The starting design is a 63-residue minibinder aimed at a bacterial kinase. It lays its first strand along the target, reaches a loop into a patch rich in charged residues, and rests two helices beside the strand. All structures and outcomes here are computed, and none has been tested by experiment.

Target sequence: MPASELKTTTPVLYVFFGMIATGKSTLAQAWALHKKLRYYNSDLVRKQLAGINPTESRRQGIDAGIYSRDFSQQTYRALLERAEAGLQQGESVTLDASYQYKQDRAALRTLAKKLDCRVYFILCQCSEQEMKRRMDVRAQDPDAVSDGRWEIYLQQRKRFEPPDELAASELMVIDTQAPLEDLLKELDSKLP

Starting binder: NDDDEKGYEFYLFDKGESDPFLYMELTKKQYKKLADSELLKKIQKYSSKQAKKAKKLIKEFLA

Predicted starting complex, target first:
Amino acid sequence: MPASELKTTTPVLYVFFGMIATGKSTLAQAWALHKKLRYYNSDLVRKQLAGINPTESRRQGIDAGIYSRDFSQQTYRALLERAEAGLQQGESVTLDASYQYKQDRAALRTLAKKLDCRVYFILCQCSEQEMKRRMDVRAQDPDAVSDGRWEIYLQQRKRFEPPDELAASELMVIDTQAPLEDLLKELDSKLP
Amino acid sequence: NDDDEKGYEFYLFDKGESDPFLYMELTKKQYKKLADSELLKKIQKYSSKQAKKAKKLIKEFLA
């Protein structure tokens, strides 16, 4: 069979994860666009599950309880289901969420093993100083209502489980403060 | 009909955000066309203040 007629039938699961305000979503979608892959964002999934308009403010979602522990469990289940559906169709999938708990990362590894697919976790980081700067812009106005990022950051800082359970072959750490073009080159050099 | 084919989700985010200011569900063909475009390079730099402009440009490009 000529190589030009072969299609890759082994899809890949890419998981961009990390704390809020790291810029992971911009990078994750840029990767998906670059590779022409399916892309799912947990914040949109939360809103979809709650019947909230996709571009409605984060504060309104918080008031509706979409970041509660119970609702987060529903969100991560939905992400797993979407990944499974895409992978079963032979399509690679990019997921974008905090994945702060080892249990949620383990569910993805179990799914990938079940489907005989490779999974790559991309931990997106930036300096704590930069994250605070991005979130503190509105805190300088004593009358401003928080847009919810600070609340989520505080929870994540307390709860984020370091990814020390992931194999070196499946974990990549990336500093998102670099230019997007350079980040995509780095991803291309290390991922299929 | 195109929406039935495997909704490819496209987003625009403010710098550092994971909560989109623009969301569009595209067909696979539309997604690939946008992914290969010079328009994408331009609109990826947009902020939420330009949401209506971005949506108009994308719709016209994919029409």

The binder's strand forms backbone hydrogen bonds from Gly7 and Tyr11 to target Arg38 and Gln29. In its loop, Glu17 pairs with target Arg58 and Arg149. Binder Phe10, Tyr31, Ala35 and Leu40 gather around target Leu33. Each candidate modifies the current lead, the best design so far, and substitutions always refer to the binder.

## Candidate 1: position 13

Grafting p.Phe13Leu onto the starting design loosens its predicted grip. The loop's phenylalanine lies against target Ser25, Gln29 and Tyr39, while leucine keeps only Ser25. Binder Ser18 also loses its hydrogen bond to target Lys24. A broad ring probably spans this surface better than a shorter, branched side chain.

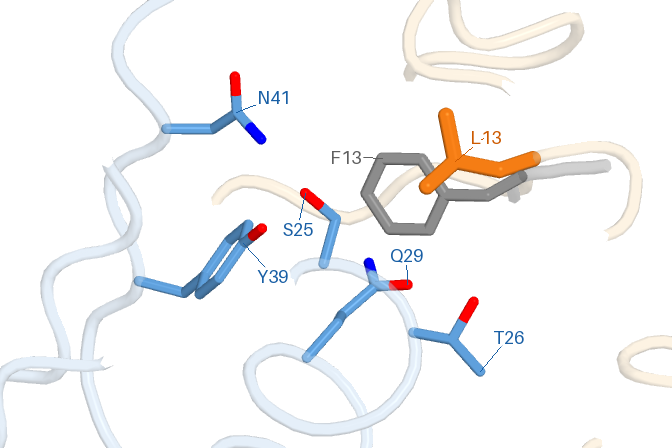
p.Phe13Leu near target Ser25, Gln29 and Tyr39, with the old side chain in gray, the new one in orange and target residues in blue. In every panel, a dashed line is a polar contact in that particular model; a bond that most other predictions lack is treated as absent in the text.

## Candidate 2: position 16

The flag on p.Gly16Lys is a large predicted loss of affinity. Glycine, in the loop, grazes target Ala21, Gly23 and Arg134. Lysine finds no steady partner, and the binder adopts a different pose. The loop may need glycine's small size or backbone freedom here.

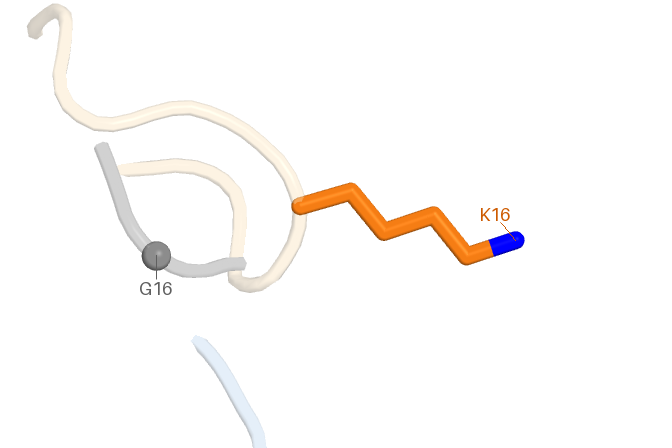
p.Gly16Lys, with the old binder overlaid on the new pose and no target residue near enough to draw.

## Candidate 3: position 18

Predicted binding with p.Ser18Lys worsens sharply. This loop serine hydrogen-bonds to target Lys24 and Ser25, and through its backbone to Asn41. With lysine, the binder cannot be placed reliably. A long, positive side chain plausibly suffers both crowding and repulsion beside target Lys24.

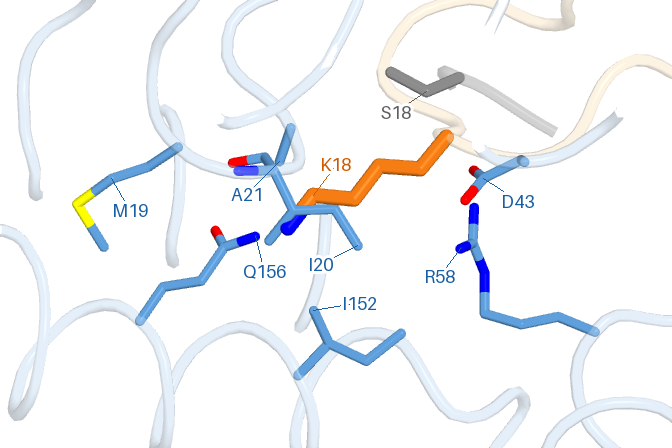
p.Ser18Lys overlaid on the earlier pose, among target Met19, Ile20, Ala21, Asp43 and Arg58.

## Candidate 4: positions 20 and 44

Binding after p.Pro20Lys and p.Gln44Lys is expected to be weaker. The loop proline only brushes target Pro54 and Thr55, and its replacement brings a positive charge near target Lys47. On the second helix, position 44 trades a faint contact with target Leu33 for faint ones with Ala30 and Leu180. Repulsion or a floppier loop could be responsible, but the two substitutions cannot be separated.

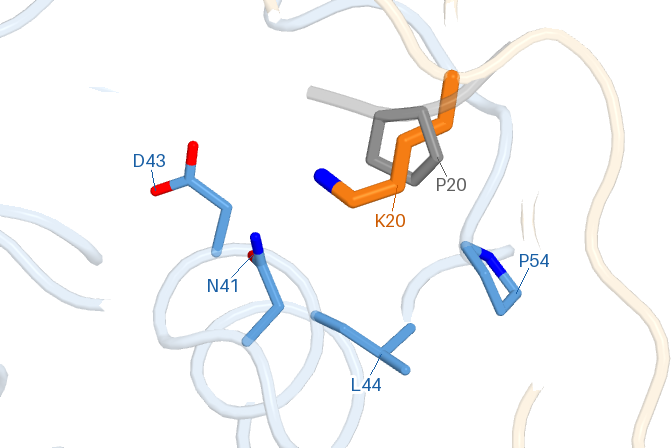
p.Pro20Lys with target Asn41, Asp43, Leu44 and Pro54.

## Candidate 5: position 10

Adding p.Phe10Leu to the current lead, still the starting design, greatly loosens its modelled grip. The strand's phenylalanine rests on target Leu33, and with leucine no dependable pose emerges. One lost contact hardly explains so much, so the ring may also brace the binder's own fold.

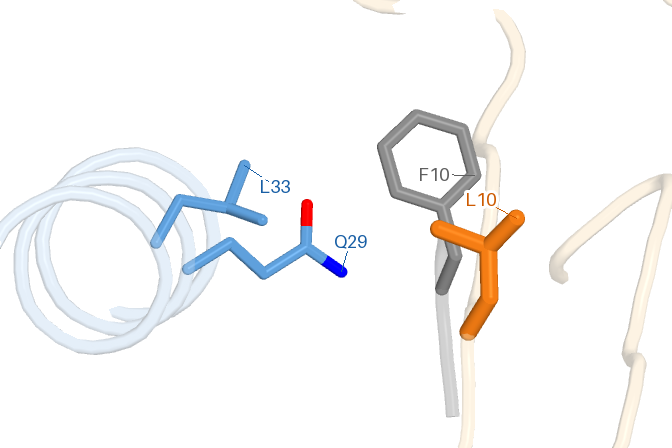
p.Phe10Leu beside target Gln29 and Leu33.

## Candidate 6: position 32

For p.Lys32Asp, the flag is a predicted affinity gain. Both side chains sit on the first helix against target Lys36, and no new salt bridge appears. The likely benefit is electrostatic, since a negative charge replaces a positive one beside a lysine. This becomes the current lead.

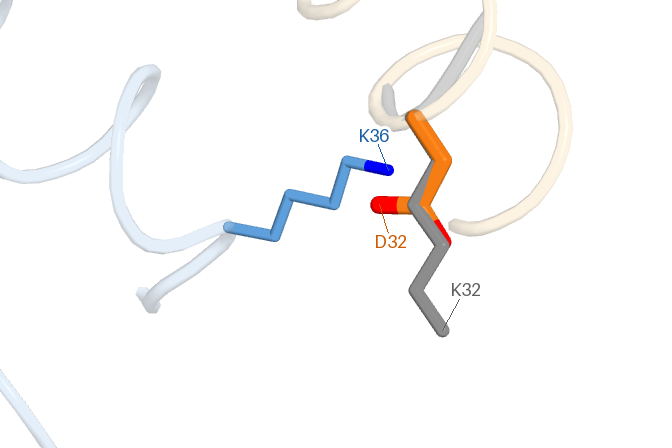
p.Lys32Asp next to target Lys36.

## Candidate 7: positions 15 and 19

Computed binding with p.Lys15Glu and p.Asp19Ser improves. Lys15 only skims target Arg134, whereas glutamate forms salt bridges with Arg133 and Arg134, though it also approaches target Glu130. Asp19 pairs with target Lys47 and contacts Arg58, but sits uncomfortably near target Asp43. Serine gives up the salt bridge and the Arg58 contacts, and hydrogen-bonds to both Asp43 and Lys47.

A hydroxyl can donate and accept hydrogen bonds, which suits neighbors of opposite charge. Either loop substitution could drive the gain, and both enter the current lead.

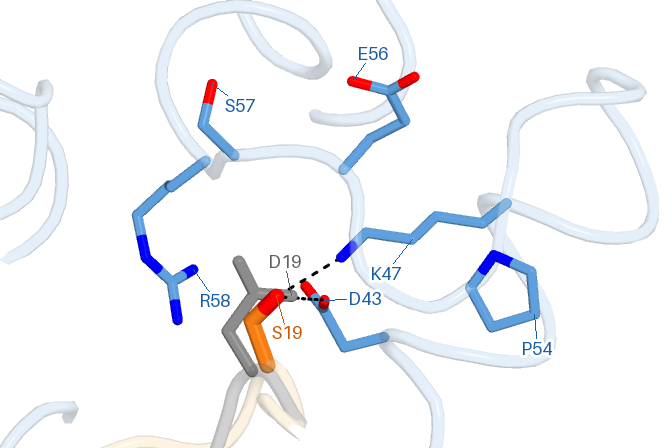
p.Asp19Ser among target Asp43, Lys47, Pro54 and Arg58.

## Candidate 8: positions 11, 15 and 23

Predicted binding after p.Tyr11Phe, p.Glu15Ala and p.Tyr23Asp is about the same. Phe11 keeps the tyrosine's contacts with target Gln29, Tyr39 and Leu44. Ala15 sheds both salt bridges, along with the like-charge pairing with target Glu130. Asp23, on the second strand, keeps target Pro54 but loses Leu44. None of the replaced side chains looks indispensable, although gains and losses may cancel. The current lead stays.

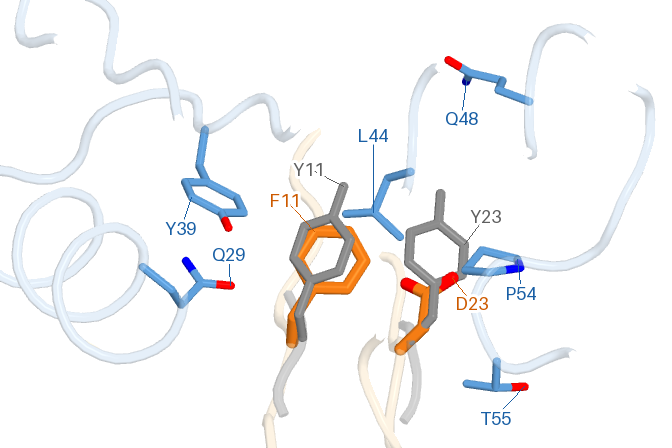
p.Tyr11Phe and p.Tyr23Asp with target Gln29, Tyr39, Leu44 and Pro54.

## Candidate 9: positions 8, 14 and 32

Grafting p.Tyr8Glu, p.Asp14Val and p.Asp32Gly onto the current lead severely weakens its predicted hold. Beforehand, Tyr8 leans on target Arg38, Asp14 grazes Thr26 and Asp32 meets Lys36. Afterward, the binder has no trustworthy placement. Losing the ring, removing the helpful charge at 32 or putting flexible glycine in a helix could each contribute.

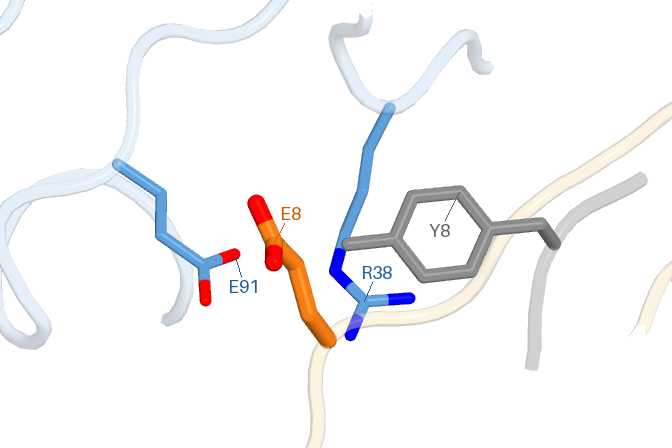
p.Tyr8Glu overlaid on the earlier pose, near target Arg38 and Glu91.

## Candidate 10: position 23

The flag on p.Tyr23Pro is an expected affinity loss. Proline keeps target Pro54 and adds Thr55 but gives up Leu44. Aspartate also lost Leu44 in candidate 8 without an overall penalty, so the backbone is a likelier cause: proline lacks an amide hydrogen and fits strands poorly.

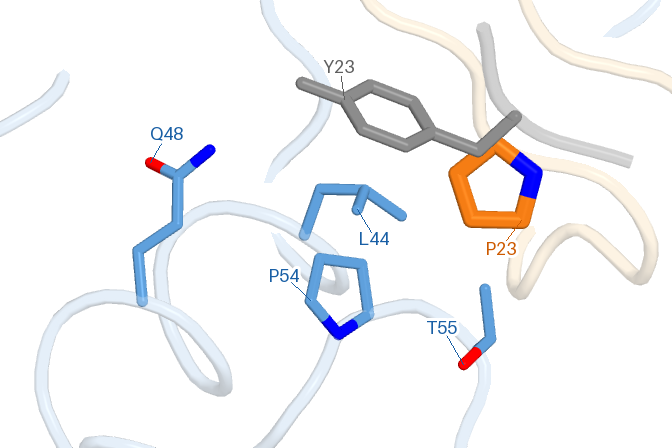
p.Tyr23Pro with target Leu44, Gln48, Pro54 and Thr55.

## Candidate 11: positions 8, 35 and 44

Modelled binding with p.Tyr8Trp, p.Ala35Phe and p.Gln44Leu worsens greatly. Trp8 still lies against target Arg38, and position 44 remains in only faint contact. Phe35 adds target His34 to alanine's partners, Leu33 and Lys36. Meanwhile, binder Tyr31 and Asp36 both lose hold of target Lys36. The larger residue at 35 may wedge the helix away, though it is never tested alone.

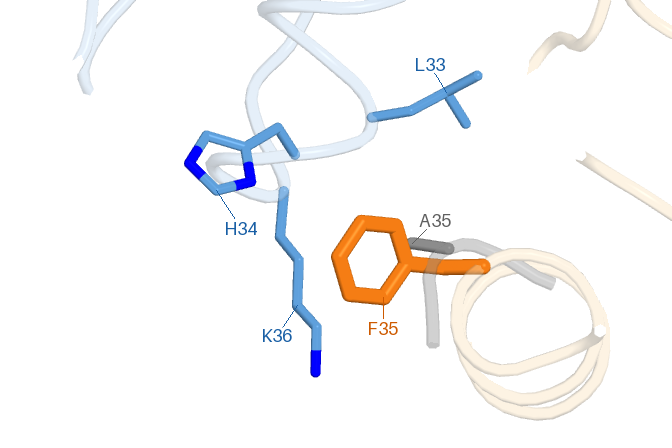
p.Ala35Phe against target Leu33, His34 and Lys36.

## Candidate 12: position 13

Binding after p.Phe13Leu, now made on the current lead, is predicted to be weaker. Leucine again loses target Gln29 and Tyr39. Along the loop, binder Gly16 and Ser18 lose hydrogen bonds to target Ala21 and Lys24. The same result in two backgrounds suggests that the ring helps seat the loop.

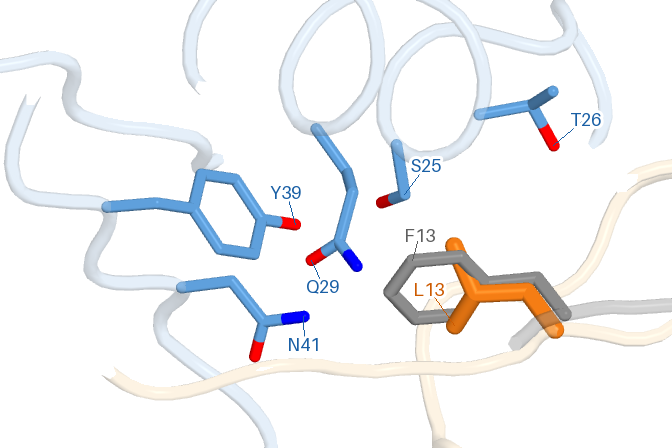
p.Phe13Leu with target Ser25, Thr26, Gln29, Tyr39 and Asn41.

## Candidate 13: positions 10 and 13

Bringing p.Phe10Leu and p.Phe13Met into the current lead loosens its computed grip drastically. The two rings together cover target Ser25, Gln29, Leu33 and Tyr39, and without them the pose is uncertain. Since p.Phe10Leu alone had that effect, this says little about methionine.

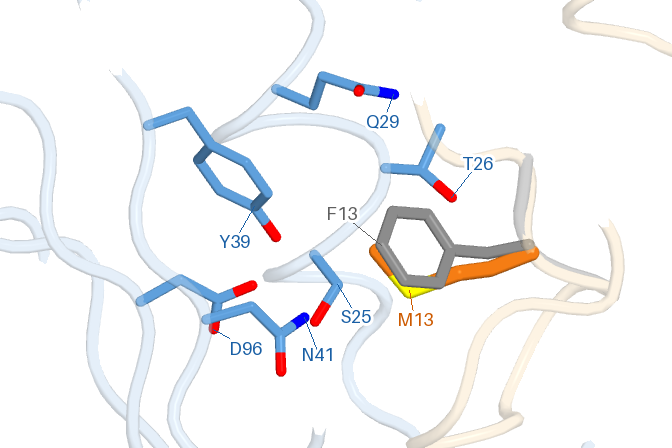
p.Phe13Met overlaid on the earlier pose, near target Ser25, Gln29 and Tyr39.

## Candidate 14: positions 10, 11 and 31

Together, p.Phe10Leu, p.Tyr11Lys and p.Tyr31Asp are flagged for a large predicted affinity loss. Three rings go, including Tyr31, which touches target Leu33 and Lys36 and hydrogen-bonds to the backbone of Leu37. No credible pose remains. Again, p.Phe10Leu may be enough to explain it.

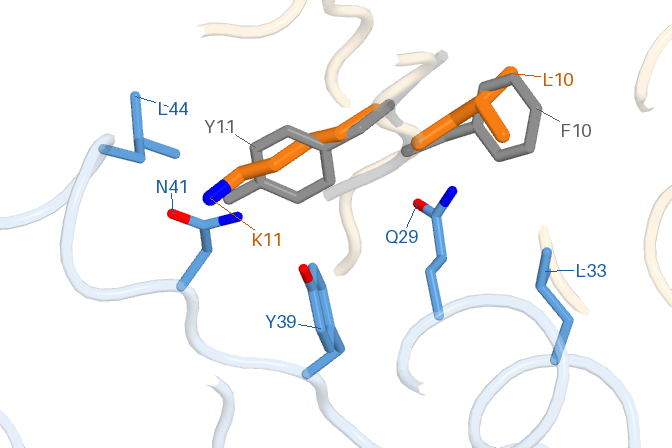
p.Tyr11Lys and p.Phe10Leu overlaid on the earlier pose, with target Gln29, Leu33, Tyr39 and Leu44.

## Candidate 15: positions 11, 18 and 44

Predicted binding with p.Tyr11Asn, p.Ser18Asp and p.Gln44Met improves. Asn11 gives up the ring's packing but keeps the backbone hydrogen bond to target Gln29 and adds one from its side chain. Asp18 turns the hydrogen bond with target Lys24 into a salt bridge and keeps Ser25 and Asn41, while coming near negatively charged Asp96. Met44 settles against target Ala30 and Leu180, which glutamine only brushed.

Binder Glu17 loses its salt bridge to target Arg58, but the combination comes out ahead. All three substitutions are carried forward, with no way to divide the credit.

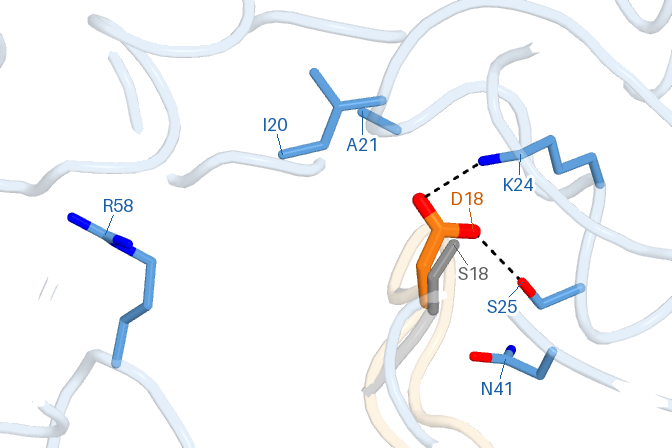
p.Ser18Asp with target Lys24, Ser25, Asn41 and Arg58.

## What the predictions favor

Candidate 15 is the best design overall, with a confidently modelled interface and far better predicted binding than the start. It carries p.Tyr11Asn, p.Lys15Glu, p.Ser18Asp, p.Asp19Ser, p.Lys32Asp and p.Gln44Met.

Final binder: NDDDEKGYEFNLFDEGEDSPFLYMELTKKQYDKLADSELLKKIMKYSSKQAKKAKKLIKEFLA

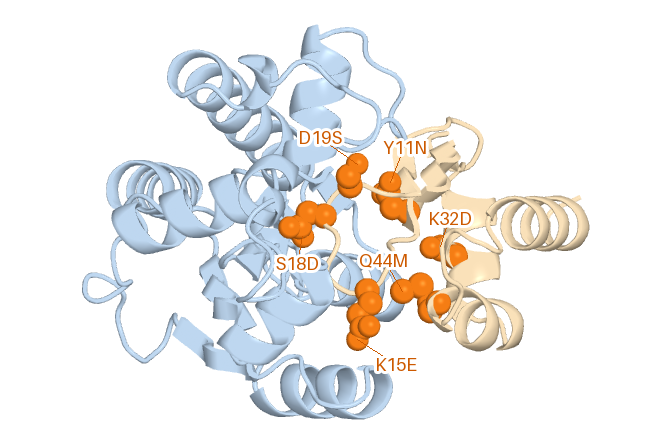
The final complex, with the target in pale blue, the binder in pale orange and side chains that differ from the start as orange spheres.

The predictions favor aromatic rings at binder positions 10 and 13, against target Leu33 and Tyr39, and glycine at 16. Position 11 keeps its backbone bond to target Gln29 with either a ring or asparagine. Charge should complement the target: aspartate at 32 suits target Lys36. Evidence from combined substitutions also supports aspartate at 18 by target Lys24, serine at 19 between Asp43 and Lys47, and methionine at 44 against Ala30 and Leu180. Glutamate at 15 pairs with target Arg134 but may be optional.

They disfavor leucine at binder positions 10 or 13, lysine at 16 or 18, and proline at 23. Less certainly, they argue against lysine at 20 and a bulky side chain at 35.